Biochemist: The site includes an arginine at the very end of the target chain. The target is L-threonylcarbamoyladenylate synthase from Mycoplasma, possibly just one domain, and the design is a 74-residue minibinder.

Target: MLKNHEENKAIELLKQNKIIILPTDTIYGLSAVYSLENERQINKIKKADLNKRLIILISSLDQLKDLDIVDQTDKELLLSDQPTTVIFKTKDSSVAVRLVKRQDIKNIINTVGPIISTSVNFHKFEPLKTKIDLENFNKDIVVFFDKELNGSASRIYDSINKKYIR

Starting binder: MEEYEPTEEEKEEAREYVKDFKEAGLDIDPFLNVAPRADGYYVIILPFDGHLDPVAKFKSEEAAEAFVEELKKV

The predicted pose of the binder on its target:
Amino acid sequence: MLKNHEENKAIELLKQNKIIILPTDTIYGLSAVYSLENERQINKIKKADLNKRLIILISSLDQLKDLDIVDQTDKELLLSDQPTTVIFKTKDSSVAVRLVKRQDIKNIINTVGPIISTSVNFHKFEPLKTKIDLENFNKDIVVFFDKELNGSASRIYDSINKKYIR
Amino acid sequence: MEEYEPTEEEKEEAREYVKDFKEAGLDIDPFLNVAPRADGYYVIILPFDGHLDPVAKFKSEEAAEAFVEELKKV
Repeated sequence: MLKNHEENKAIELLKQNKIIILPTDTIYGLSAVYSLENERQINKIKKADLNKRLIILISSLDQLKDLDIVDQTDKELLLSDQPTTVIFKTKDSSVAVRLVKRQDIKNIINTVGPIISTSVNFHKFEPLKTKIDLENFNKDIVVFFDKELNGSASRIYDSINKKYIR
Repeated sequence: MEEYEPTEEEKEEAREYVKDFKEAGLDIDPFLNVAPRADGYYVIILPFDGHLDPVAKFKSEEAAEAFVEELKKV
């Protein structure tokens, strides 16, 4: 778990619209406050397609109201014990959402609002796991490291077509 | 000794997986990649959270890239 002063520092950087590296329930993630511009900037750093959609992490179901979702019928799946990503239809597109369970990251998201998150790697390479590799990924990005993470990928539920994809 | 090729069932499962993402309203092309490994060339899908989903393995990069182009057309 991150210490209180680390949570406060992460909140400060996120409010400044910075990209940081945070632990999640599964793996370490390149993280920023949710916006299309921040999504584009993370993709640029990863040398991925700028329009690639990234997962949105929330701390409570109430935060779905900030995401322009037209039908929240399946939102209770986000509360599942097994990590579950739900794809919701928005007015113009779709968003992939996961509810974070680790309390230190929930505290950060409660304060700053929904965040985007994706693996720490250049596009098509395996995610980085060690403190040294995470810190060497990009010198301008602050890393909040507590321990190595080896979590499995979440399930993915398509709430539009009412089926699991993964 | 024959070179490794994915079975037709493995290829069809990959096509269905890509189709599922497209039906969820996602542009799948940015998610599709070829990843070289010690034992071959993997066609992978790299979803929103960055976890790698390998869907096929080929012995040659050219065959893997051809399959990626096929998947984009699904």

How do they meet?

Structural biologist: All structures and effects here come from computation, not experiment. The binder's first helix lies against target I87, I156 and I165, while a binder loop reaches target I55, S119 and that arginine, R166. Each trial mutates the best binder so far, the reference.

Biochemist: The first trial is F48→L/D53→N. What happens?

Structural biologist: It is predicted to weaken binding greatly. In the reference, loop residue F48 sits among target L54, I55, I87, A96 and I156, and strand residue D53 forms a salt bridge with target R166. The mutant has no reliable placement, so I cannot trace the loss to either mutation.

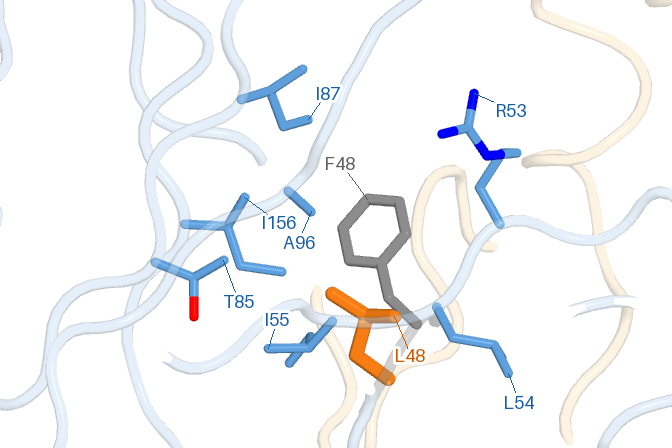
F48→L near target L54, I55, I87 and I156, with the old side chain gray, the new one orange and target residues blue. Each close-up shows one of several predicted models, with close polar atoms joined by dashes; the discussion ignores those that don't recur across predictions.

Biochemist: What about G25→N/L46→E, both in loops?

Structural biologist: This is a much better predicted binder and becomes the reference. G25 only grazes target S94, whereas N25 hydrogen-bonds to the backbone of target S93. L46 rests against target K124; E46 keeps the backbone bond to target K52, adds a salt bridge with it and bonds to the K124 backbone. An acid plausibly suits these lysines, though either mutation could contribute.

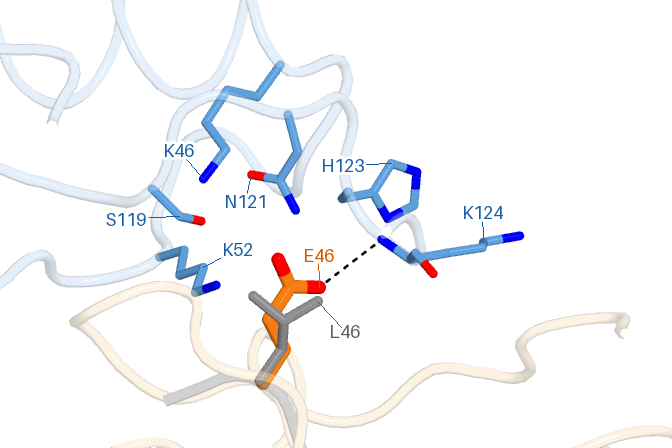
L46→E beside target K52, H123 and K124.

Biochemist: And Y17→F/F48→I?

Structural biologist: Predicted binding is far weaker. In the first helix, F17 keeps the tyrosine's contact with target I165 and also reaches R166. I48, however, touches only target A96, giving up the other hydrophobic contacts and the backbone bonds to target I55 and T118. The shorter, branched side chain probably cannot fill the ring's space.

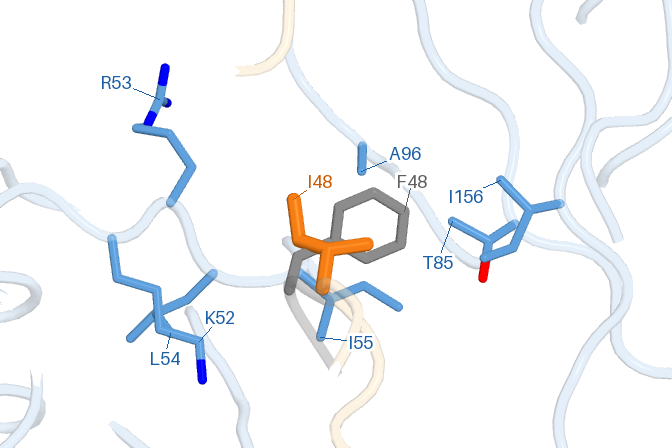
F48→I near target L54, I55, A96 and I156.

Biochemist: D20→S/D49→N removes two negative charges. How does it fare?

Structural biologist: It is predicted to weaken binding. Helix residue 20 loses its salt bridge with target K163, and loop residue 49 loses its bridge with target R166, although N49 still bonds to target S119. Lost charge pairing is a reasonable explanation, but this trial cannot separate the two.

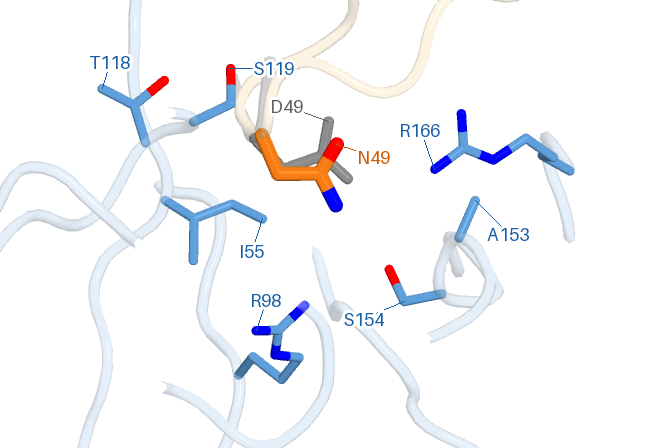
D49→N near target I55, S119 and R166.

Biochemist: What does N25→G/D53→A do?

Structural biologist: It is predicted to strengthen binding, and both mutations enter the reference. The restored glycine loses the bond to target S93, and A53 loses the salt bridge to target R166. Elsewhere, binder V34 gains a backbone bond to target K124, and binder D49 meets target I55. The lost contacts do not explain the gain, but N25 looks dispensable, which points to E46 for the earlier improvement.

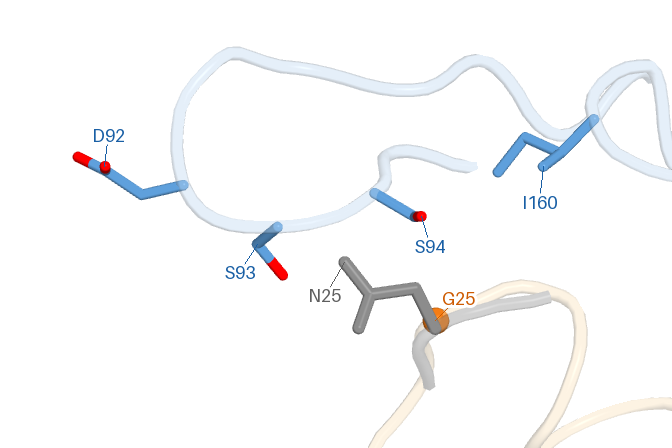
N25→G beside target S93 and S94.

Biochemist: How about E23→D/V34→K?

Structural biologist: That makes a poorer predicted binder. In the helix, D23 keeps its backbone bond to target N161 but loses the bridge to K163, perhaps because aspartate is too short. On the first strand, K34 loses valine's backbone bond to target K124 and puts a positive charge near that lysine. Either could hurt.

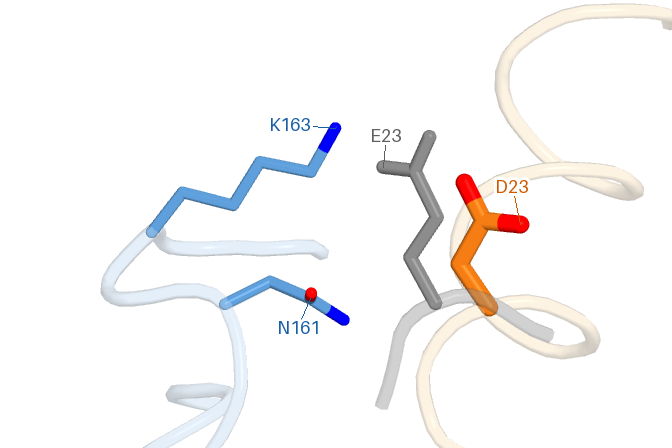
E23→D near target N161 and K163.

Biochemist: Next is N33→E/L52→P.

Structural biologist: The pair is predicted to strengthen binding and becomes the reference. Strand residue 33 keeps its hydrogen bond to target H123, and as glutamate it also lies against that ring and bonds to the K124 backbone. In the loop, P52 trades leucine's contacts with target K124, F125 and E126 for one with P127. Longer reach at 33 or a stiffer loop might be responsible.

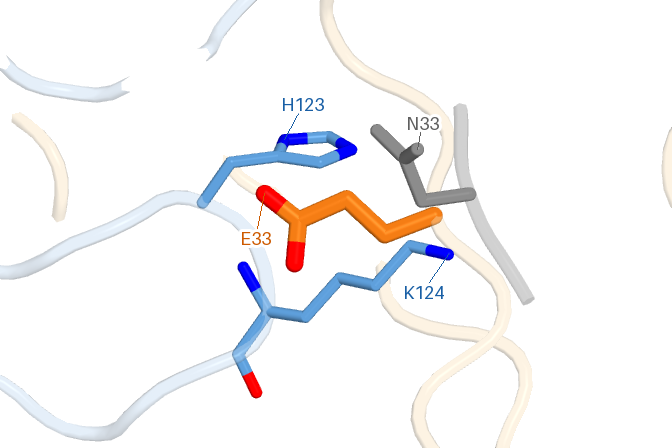
N33→E beside target H123 and K124.

Biochemist: What comes of V34→S/F48→W?

Structural biologist: It is a far poorer predicted binder. Residue 34 only brushes target K124, before and after. W48 reaches target R53 but loses T85, I156 and the backbone bonds to I55 and T118. I suspect the larger ring cannot settle where phenylalanine does.

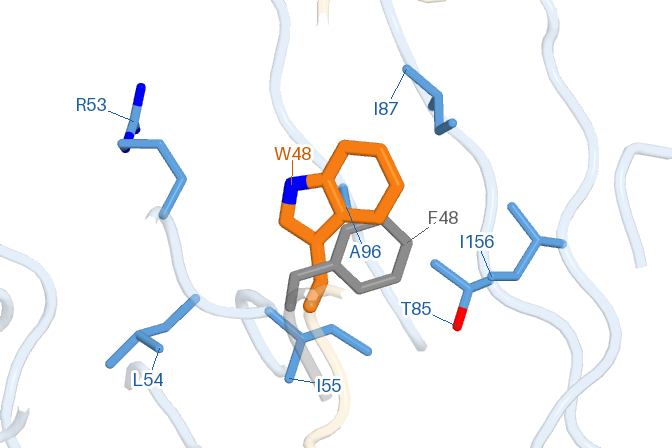
F48→W among target R53, I55, T85 and I156.

Biochemist: And Y17→M/E33→L?

Structural biologist: Predicted binding is essentially unchanged, so the reference stays. M17 loses steady contact with target I165. L33 gives up glutamate's hydrogen bonds but still rests against target H123 and K124, suggesting that covering this surface may be enough.

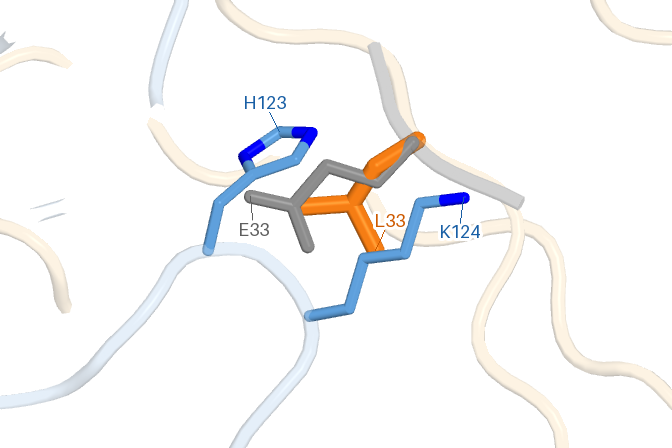
E33→L beside target H123 and K124.

Biochemist: How does E23→M/A35→E turn out?

Structural biologist: It is predicted to weaken binding. M23 retains the backbone bond to target N161 but cannot form a salt bridge with K163. Strand residue 35 goes from grazing target K124 to resting against it, while binder E33 and R37 lose their bonds to that lysine's backbone. Both replacements of E23 lose the bridge and fare worse, though neither comes alone.

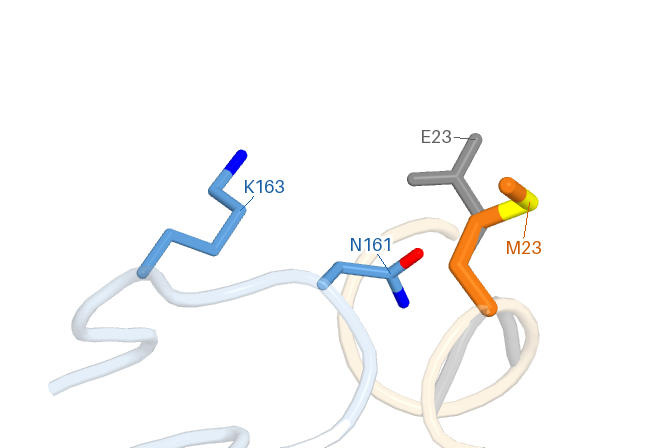
E23→M near target N161 and K163.

Biochemist: What about Y17→M/D20→M, both in the helix?

Structural biologist: This is about as good a predicted binder as the reference, which stays. M17 again leaves target I165. M20 loses the salt bridge but lies along target K163 and I165, so nonpolar contact may substitute for charge here.

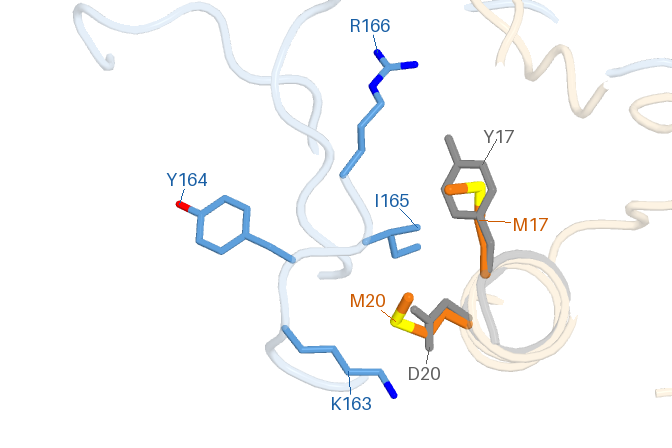
D20→M and Y17→M near target K163 and I165.

Biochemist: And A24→V/E46→Q?

Structural biologist: Predicted binding drops sharply. In the helix, V24 keeps alanine's contacts with target I87, S94 and D158, although binder L26 loses touch with S94. Q46 keeps its backbone bond to target K52 but loses the salt bridge and a hydrogen bond to target N121. That fits a need for negative charge at 46, though crowding by valine remains possible.

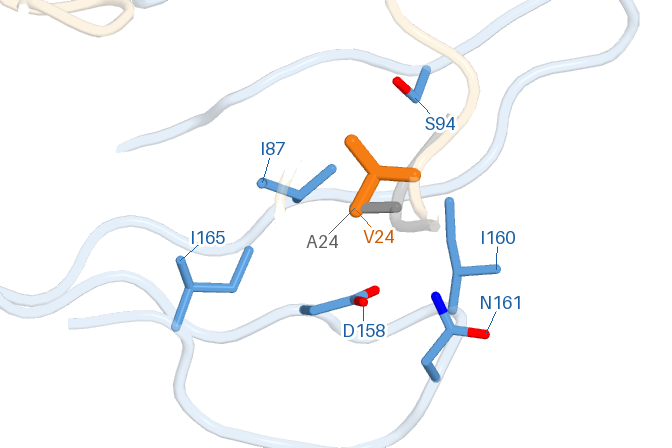
A24→V near target I87, S94 and D158.

Biochemist: What is the result of Y17→N/F48→E?

Structural biologist: It is predicted to weaken binding severely. The reference has Y17 against target I165 and F48 in its hydrophobic pocket, but the mutant's position is too uncertain to read contacts. Burying a carboxylate in that pocket would probably be costly.

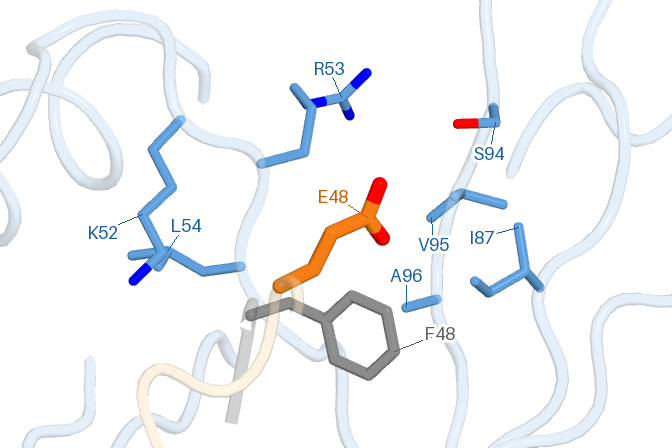
F48→E near target L54, I87 and A96.

Biochemist: How about D20→S/E33→I?

Structural biologist: Predicted binding holds about level, and the reference stays. I33, like leucine, contacts target H123 and K124 without hydrogen bonds. S20 loses the bridge to target K163 but still touches I165. Since serine is tolerated here, D49→N is the likelier cause of the earlier D20→S/D49→N loss, although the background differs.

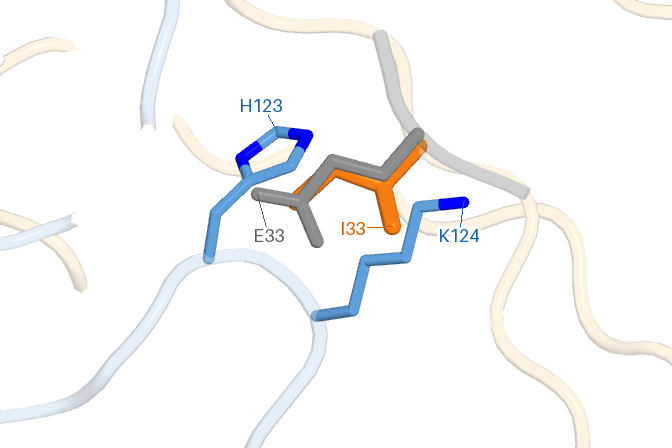
E33→I beside target H123 and K124.

Biochemist: And Y17→R/R37→K?

Structural biologist: That is a poorer predicted binder. R17 has no lasting target contact, where tyrosine meets I165. On the strand, K37 loses arginine's bond to the target K124 backbone and only skims E126; binder E33 loses its bond to that backbone too. Methionine at 17 also loses contact without evident cost, so I suspect K37, or the new charge at 17.

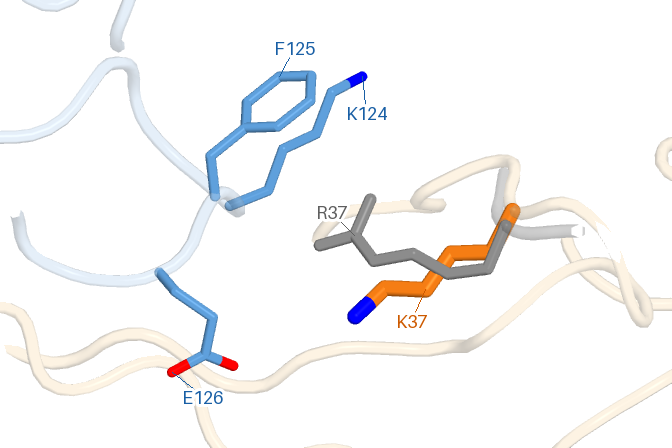
R37→K near target K124, F125 and E126.

Biochemist: What does Y17→F/D20→W give?

Structural biologist: It is predicted to weaken binding substantially. F17 still meets target I165, and W20 replaces the salt bridge with nonpolar contact to target K163 and I165. Binder F21 loses target I156, L26 loses target S94, and E33 loses its bond to the target K124 backbone. Tryptophan's bulk may displace the helix, but F17 appears only in much poorer predicted binders, so it cannot be cleared.

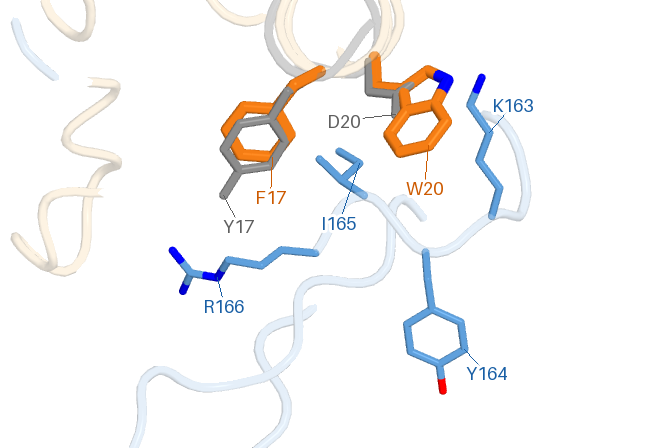
D20→W and Y17→F near target K163 and I165.

Biochemist: Which design is best overall?

Structural biologist: The one carrying N33→E/L46→E/L52→P/D53→A. It is a far better predicted binder than the start, with a confidently modelled interface.

Final binder: MEEYEPTEEEKEEAREYVKDFKEAGLDIDPFLEVAPRADGYYVIIEPFDGHPAPVAKFKSEEAAEAFVEELKKV

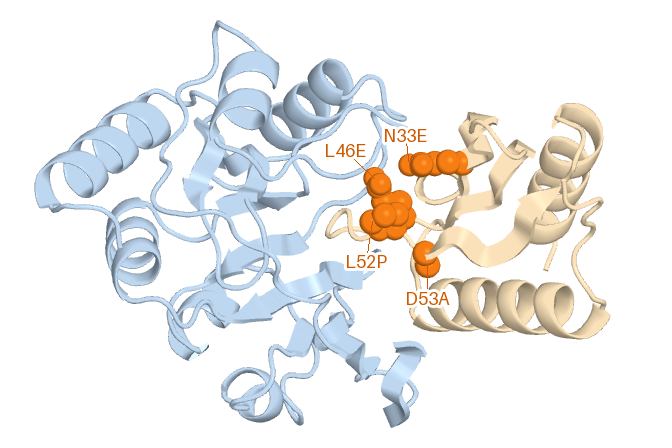
The whole final complex, with the target pale blue, the binder pale orange and side chains that differ from the start as orange spheres.

Biochemist: So what does this target want from a binder?

Structural biologist: The predictions favor phenylalanine at binder position 48, filling the pocket around target L54, I55, I87, A96 and I156. Every pair that replaces it, with a smaller, larger or charged residue, fares far worse. They favor acids at 46, 49 and 23, facing target K52, R166 and K163 respectively, and arginine at 37 for the target K124 backbone.

Position 33 accepts glutamate, leucine or isoleucine against target H123 and K124. Proline at 52 and alanine at 53 suit the best design, and the salt bridges from 20 and 53 appear dispensable. The predictions argue against neutralizing the favored acids, adding bulk at 24, or putting tryptophan at 20 or positive charge at 17 or 34. Because the mutations come in pairs, each single-position preference remains an inference.